Nanobody design against a transglycosylase SLT domain

A tryptophan, flanked in its helix by an alanine and an arginine, is the landmark of the site considered here. It belongs to the target, a transglycosylase SLT domain-containing protein from a marine sediment metagenome, and the sequence shown may be one domain of the full protein. The structures and binding effects described below are plausible, but they are computed predictions, not measurements.

Target sequence: MALGGTVSYTALGEIVAGYDWPTNEAFQVVDCESRWNPLAVSWAGSRGLMQLMPVHAWRFAARGWDYWTDVFVPERNVAIGYELWLEQGWIPWDCY

Starting nanobody sequence: EVQLVESGGGLVQAGGSLRLSCVASGITISNDILAWYRQPPGNERDWVATIKGGATYYADSVKGRFTVSRDNAKNTLYLQMNSLEPEDTATYYCWDENRFIWGQGTLVTVSS

Structure prediction before any mutation:
């Protein structure tokens, strides 16, 4: 992830594209939310590639994960983002 | 008007118990994902417990001591807190995830 930028585009894009949401929309949301930085933290406390708020910690816990660390793991962040998208579409993300 | 109103907070000695209630009005919460969060003085709001359908989930710090439940007939979410410790001191909030609604909070103070 702190790998010089170009590696992050290829690998991170593959993670996001691995879900059946509209790929172009998902790419636009990730770019606007975090600029493809899996370590991003906003002023409001949203975290990771898809800028997930702490109110989603239970979703991580349900999988045996810890929000405070695992929100920064790209595969785990995007998996939870996809769960939200299945429930609510893009409503949780202002960048859409 | 849609509201979530917490109650049941107060001062309790370490080792004691409290039951918090969160009464919903203007909506029916029986099918919603509902949760308790707490905000210790000077700290961020931390997740405590969630109920989704028949499943319950707990933060590690409260497992075995706290129980979340729901009474659909009363449109109420509960948090039973046992074996309270001073570290449980916080303002407790209920959260309806489907509707993005917080309650106003109820203060729990646990003295040693």
């Amino acid at each position: 992830m702190a790998l010089g930028g170009t590696v992050s585009y290829t690998a991170l894009g593959e993670i996001v594209a691995g879900y059946d949401w509209p790929t172009n929309e998902a790419f636009q949301v990730v770019d606007c939310e975090s600029r493809w930085n899996p370590l991003a933290v906003s002023w409001a406390g949203s975290r990771g590639l898809m800028q997930l708020m702490p109110v989603h910690a239970w979703r991580f816990a349900a999988r045996g994960w810890d929000y405070w660390t695992d929100v920064f793991v790209p595969e785990r962040n995007v998996a939870i983002g996809y769960e939200l998208w299945l429930e609510q579409g893009w409503i949780p993300w202002d960048c859409y | 008007e849609v509201q979530l109103v917490e109650s049941g907070g107060g001062l309790v000695q370490a080792g004691g118990s409290l039951r918090l209630s969160c009464v919903a009005s203007g909506i029916t919460i029986s099918n919603d994902i509902l949760a308790w969060y707490r905000q210790p003085p000077g700290n961020e709001r931390d997740w405590v417990a969630t109920i989704k359908g028949g499943a319950t989930y707990y933060a590690d710090s409260v497992k075995g001591r706290f129980t979340v439940s729901r009474d659909n007939a009363k449109n109420t979410l509960y948090l039973q807190m046992n074996s309270l410790e001073p570290e449980d001191t916080a303002t407790y909030y209920c959260w309806d995830e489907n509707r993005f609604i917080w309650g106003q909070g109820t203060l729990v103070t646990v003295s040693s």

Residues are numbered sequentially along each chain, not by an antibody scheme. Every mutation is in the nanobody, and each trial is compared with the reference, the best design so far. The first reference is the starting design, which cannot be placed on the target with confidence.

Trial 1. Changing I to A at position 33, in CDR1, and E to P at position 97, in CDR3, is predicted to weaken binding. One mutation trims a hydrophobic side chain, while the other removes a charge and constrains the backbone. Neither design has a reliable pose, so contacts cannot explain the difference.

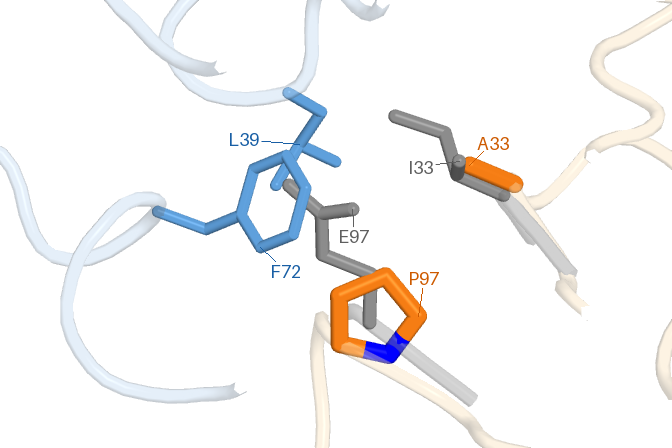
Positions 33 (I to A) and 97 (E to P) with target L39 and F72, the old binder laid onto the new pose; in all close-ups, old side chains are gray, new ones orange and target residues blue. Dashes in these pictures mark polar contacts in a single prediction; a bond that most other predictions lack is treated as absent in the text.

Trial 2. With K to F at position 52, in CDR2, predicted binding is weaker. An aromatic ring replaces a flexible, positively charged side chain, and the nanobody's placement remains uncertain.

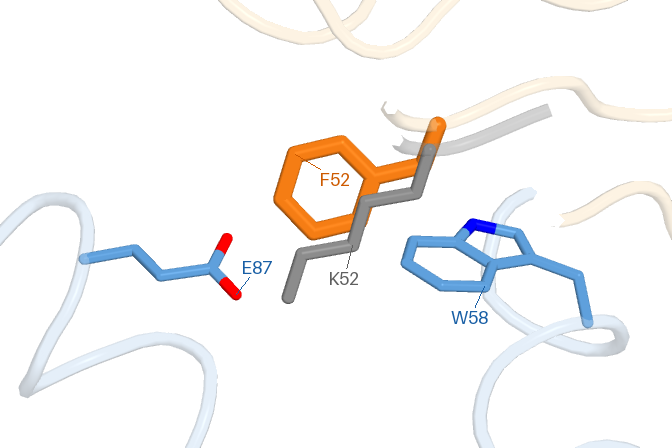
K to F at position 52, with target W58 and E87.

Trial 3. The combination of I to S at position 33, T to Y at position 50 in CDR2, and F to V at position 100 in CDR3 comes out behind in the prediction. Two side chains shrink and one grows, but no dependable interface emerges to separate their effects.

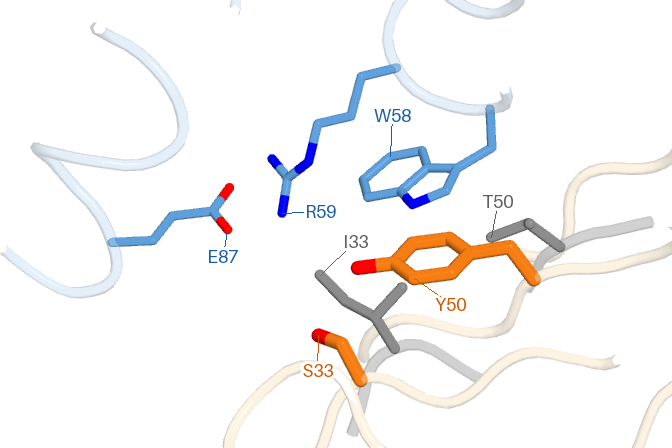
I to S at position 33 and T to Y at position 50, with target W58, R59 and E87.

Trial 4. When K to F at position 52 is joined by E to S at position 97 and F to L at position 100, predicted binding is weaker. The two CDR3 mutations do not rescue the phenylalanine of trial 2, and the pose is still unresolved.

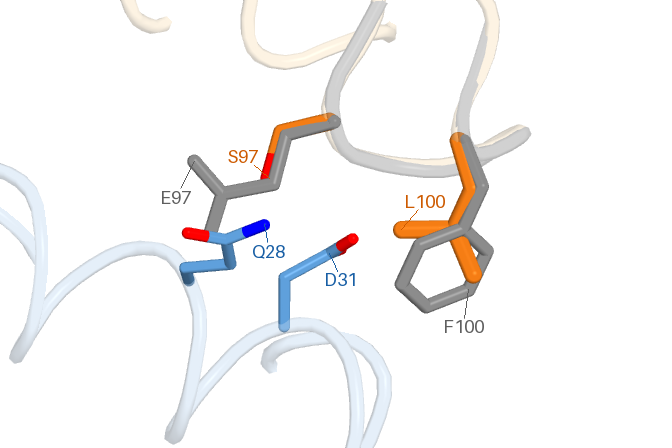
E to S at position 97 and F to L at position 100, with target Q28 and D31, the old binder laid onto the new pose.

Trial 5. On its own, I to R at position 33 is predicted to weaken binding. Arginine can form salt bridges, but without a trustworthy pose no partner can be assigned to it.

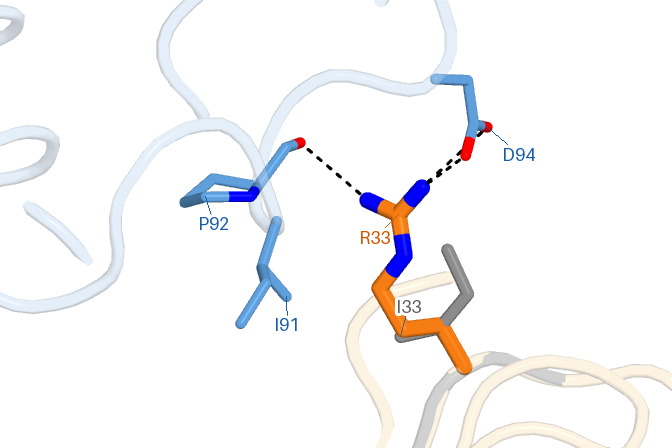
I to R at position 33, with target I91, P92 and D94, the old binder laid onto the new pose.

Trial 6. The single mutation T to M at position 50 comes out behind in the prediction. A longer, more hydrophobic side chain here is not enough to settle the nanobody on the target. The starting design remains the reference.

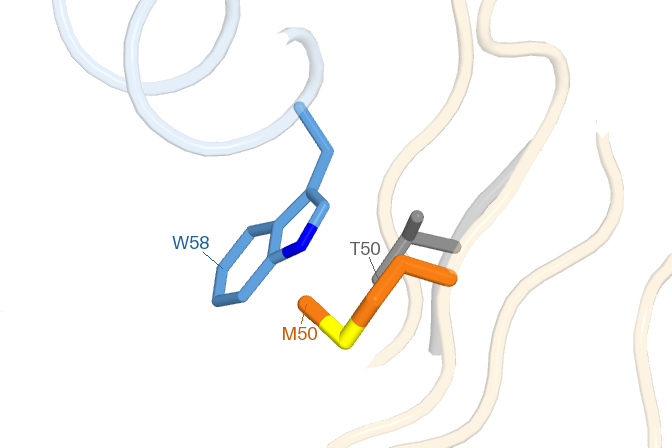
T to M at position 50, with target W58.

Trial 7. With T to V at position 50 and K to R at position 52, predicted binding is stronger. A defined pose now appears, with both new side chains against the target's W58. Valine resembles threonine in shape but has a methyl in place of the hydroxyl, which suits an aromatic surface. R52 also forms salt bridges with target E83 and E87, and these presumably offset the nearby positive charge of target R59. Neither mutation is tested alone, so the gain belongs to the pair, and this design becomes the reference.

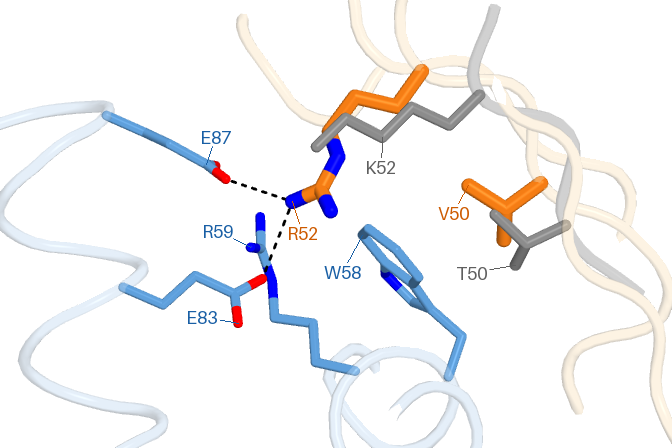
K to R at position 52 and T to V at position 50, with target W58, R59, E83 and E87.

Trial 8. Together, V to K at position 50, E to D at position 97 and F to N at position 100 are predicted to weaken binding greatly. In the reference, V50 lies against target W58, E97 hydrogen-bonds to W58 and forms a salt bridge with R59, and F100 only grazes target Q88 and I91. The variant has no clear pose. Placing a charge on the tryptophan is one possible cause, but all three contacts are disturbed at once.

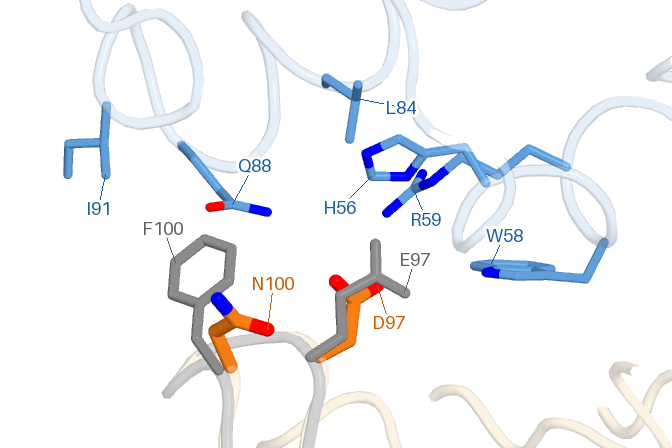
E to D at position 97 and F to N at position 100, with target H56, W58, R59, L84, Q88 and I91, the variant laid onto the earlier design's pose.

Trial 9. A variant with V to Q at position 50, R to T at position 52 and E to Y at position 97 comes out far behind in the prediction. It gives up the charges that pair with target E83, E87 and R59, and puts a polar amide where valine meets W58. The pose is lost, probably because so much of its support is removed together.

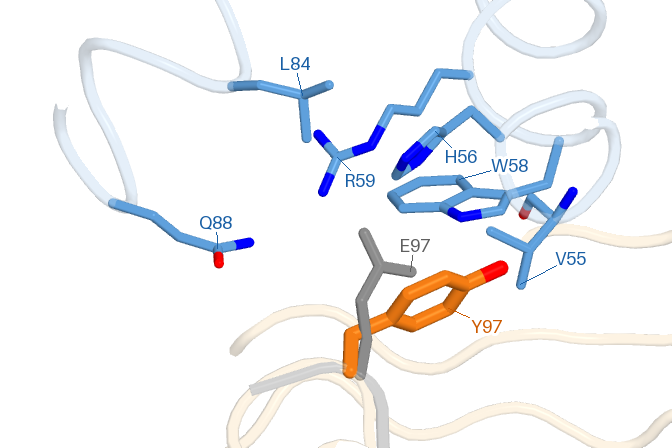
E to Y at position 97, with target V55, H56, W58, R59, L84 and Q88, the variant laid onto the earlier design's pose.

Trial 10. After V to L at position 50 and Y to R at position 57, both in CDR2, predicted binding is much weaker. In the reference, the ring of Y57 rests on target W58 and A62, while V50 also touches W58. The variant cannot be placed reliably. Leucine may fit poorly despite being hydrophobic, or arginine may be a poor substitute for the ring.

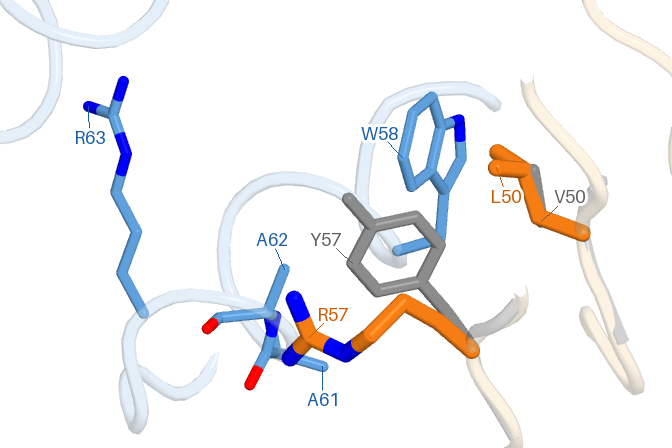
Y to R at position 57 and V to L at position 50, with target W58, A61, A62 and R63, the variant laid onto the earlier design's pose.

Trial 11. Combining N to S at position 31 in CDR1, V to T at position 50 and E to D at position 97 is predicted to weaken binding sharply. N31 has no consistent contact to lose, which points suspicion toward the other two. Threonine brings a hydroxyl back to the position that meets target W58, and aspartate shortens the side chain that reaches W58 and R59. The pose again becomes uncertain.

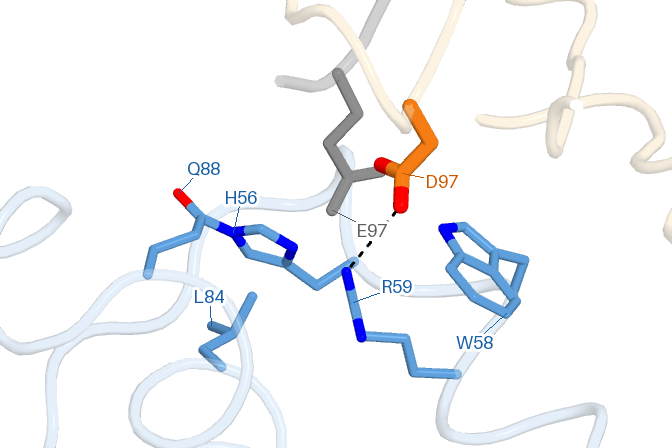
E to D at position 97, with target H56, W58, R59, L84 and Q88.

Trial 12. With E to R at position 97 alone, predicted binding is much weaker. Glutamate here pairs with target R59 but also lies near the negative E87, so reversing the charge could in principle help. The loss of a defined pose suggests that the pairing with R59 matters more, although the bulk of arginine may contribute.

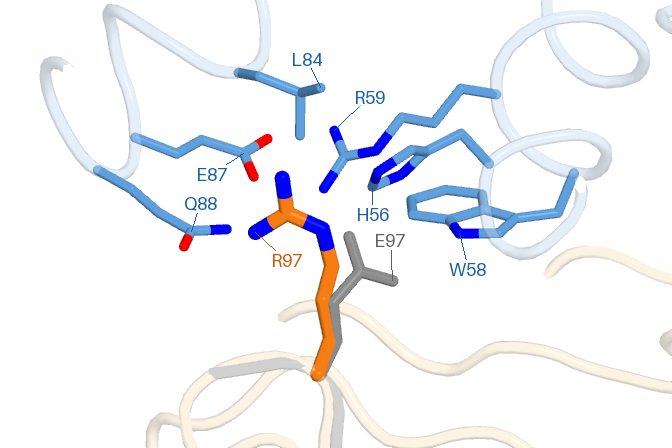
E to R at position 97, with target H56, W58, R59, L84, E87 and Q88, the variant laid onto the earlier design's pose.

Trial 13. Made singly, E to D at position 97 comes out behind in the prediction. Aspartate keeps the salt bridge to target R59 and remains near E87, but the hydrogen bond to W58 disappears. Charge seems to preserve the pose, while glutamate's extra methylene supplies useful reach. This loss is smaller than those in trials 8 and 11, so the accompanying mutations probably add to the damage there. The reference is still the design from trial 7.

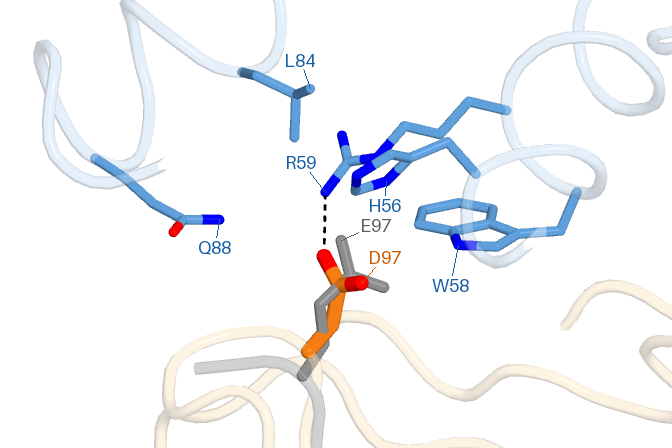
E to D at position 97, with target H56, W58, R59, L84 and Q88.

Trial 14. The set of I to V at position 33, Y to L at position 57 and F to K at position 100 is predicted to weaken binding substantially. I33 and Y57 both contact target W58 in the reference, and both are replaced by smaller side chains, while lysine adds a charge to CDR3. No reliable pose survives. As in trial 10, a large loss accompanies removal of the Y57 ring, though neither trial isolates it.

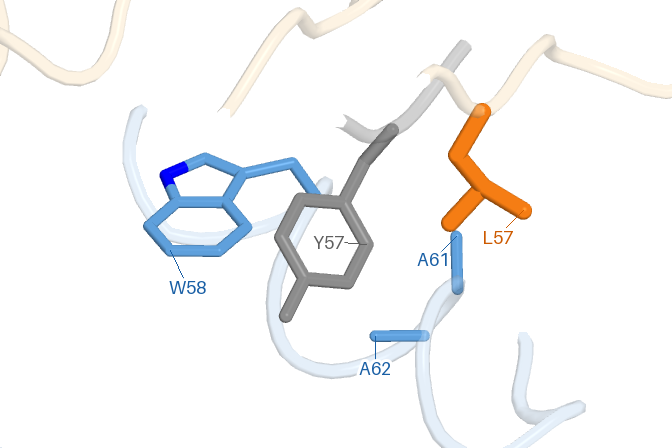
Y to L at position 57, with target W58, A61 and A62.

Trial 15. With I to N at position 33 and F to W at position 100, predicted binding is stronger. Position 33 exchanges its contact with target W58 for a hydrogen bond to E87, whose carboxylate suits an amide donor. At position 100, a marginal contact with target Q88 and I91 gives way to tryptophan lying against V55 and H56. Either change could account for the gain, and both pass into the new reference.

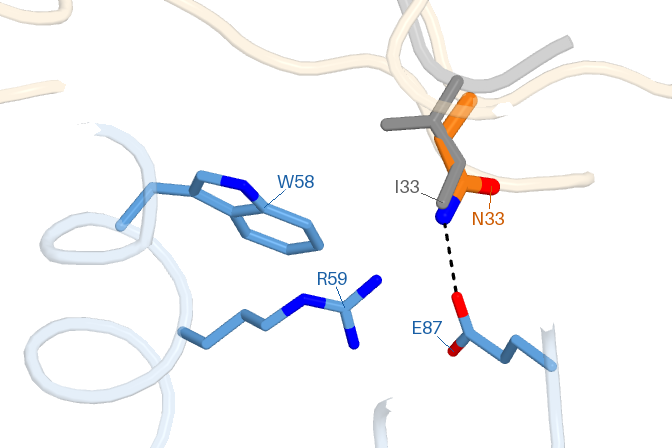
I to N at position 33, with target W58, R59 and E87.

Trial 16. The mutation N to F at position 98, in CDR3, comes out ahead in the prediction. Asparagine only brushes target Q88, whereas phenylalanine lies against both E87 and Q88. Polar side chains have nonpolar stems, and covering these with a ring is a likely source of the gain. F98 is carried forward.

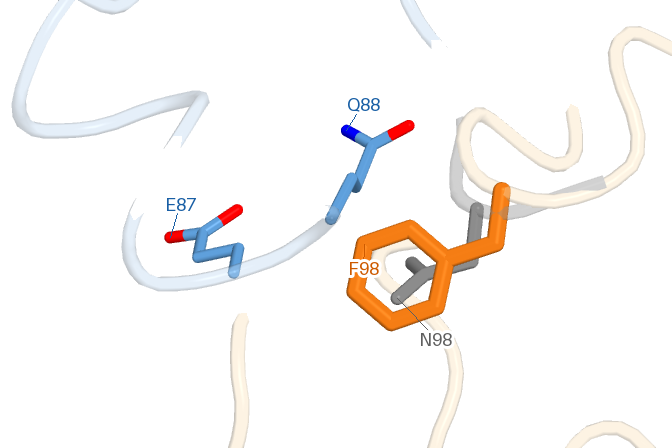
N to F at position 98, with target E87 and Q88.

Trial 17. Pairing E to D at position 97 with W to F at position 100 is predicted to weaken binding greatly. In the current reference, E97 hydrogen-bonds to target H56; aspartate loses this bond while keeping the salt bridge to R59, much as in trial 13. The smaller ring at position 100 contacts target P92 instead of V55, and the nanobody's F98 loses touch with E87. The result suggests that both side chains need their full size to hold CDR3 in place.

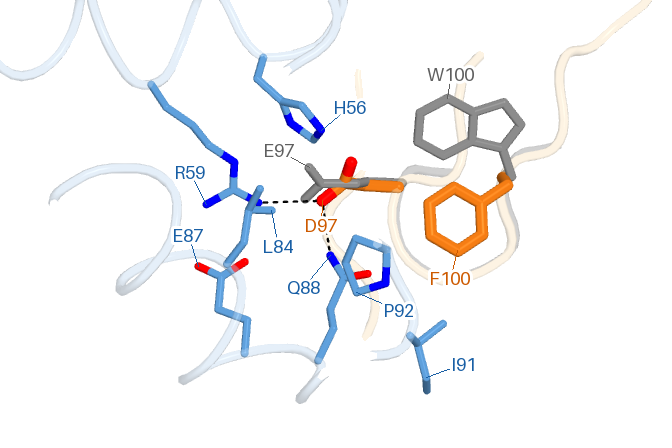
E to D at position 97 and W to F at position 100, with target H56, R59, L84, E87, Q88, I91 and P92.

Trial 18. With T to S at position 28 in CDR1, G to D at position 54 in CDR2 and W to F at position 95 in CDR3, predicted binding is stronger. Positions 28 and 54 make no lasting target contact before or after, and F95 touches target V55 as tryptophan does. Elsewhere, E97 gains packing against target H56 and W100 reaches M53, while F98 loses its contact with E87. The smaller ring may let CDR3 settle differently, but the contacts do not show which mutation is responsible. All three are kept.

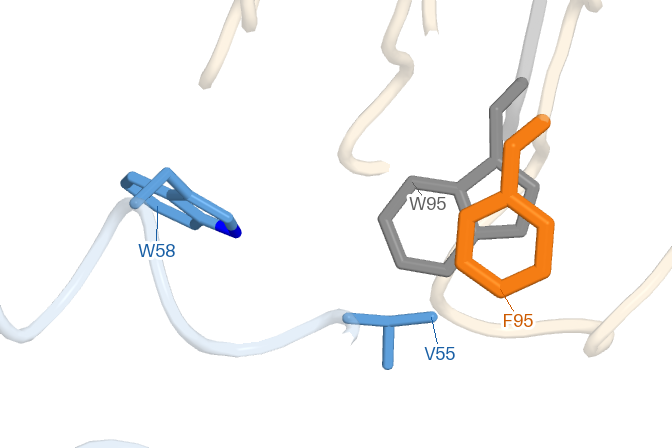
W to F at position 95, with target V55 and W58.

The design from trial 18 is the best overall, combining the mutations of trials 7, 15, 16 and 18. Its predicted binding is far stronger than that of the starting design, although confidence in the modelled interface is only moderate.

Final nanobody sequence: EVQLVESGGGLVQAGGSLRLSCVASGISISNDNLAWYRQPPGNERDWVAVIRGDATYYADSVKGRFTVSRDNAKNTLYLQMNSLEPEDTATYYCFDEFRWIWGQGTLVTVSS

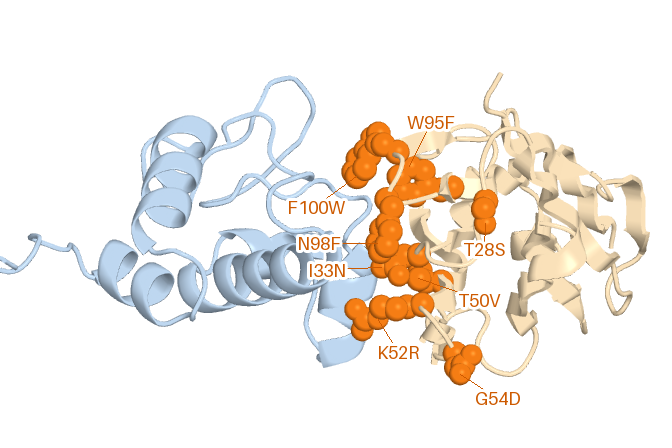
The whole final complex, with the target in pale blue, the binder in pale orange and side chains that differ from the start as orange spheres.

For this target, the predictions favor a binder that covers two neighboring nonpolar features. Around the target's helical W58, the nanobody places a compact valine at position 50, arginine at 52, tyrosine at 57 and the framework residue W47, which also covers target A57 and A61. Around the target's loop residue V55, it places the aromatic F95 and W100 and the framework residues Y37 and W102. Y37 also hydrogen-bonds to the backbone of V55, and W100 extends to target M53 and H56.

Beside these patches, the predictions favor matched polar groups: R52 for target E83 and E87, a hydrogen-bonding N33 for E87, and a full-length glutamate at 97 for R59 and H56. A phenylalanine at 98 adds packing against target Q88. The clearest things to avoid are shortening the side chain at 97 or reversing its charge. Replacing V50 or Y57, losing the positive charge at 52 and shrinking W100 are also disfavored, though that evidence comes largely from combined mutations.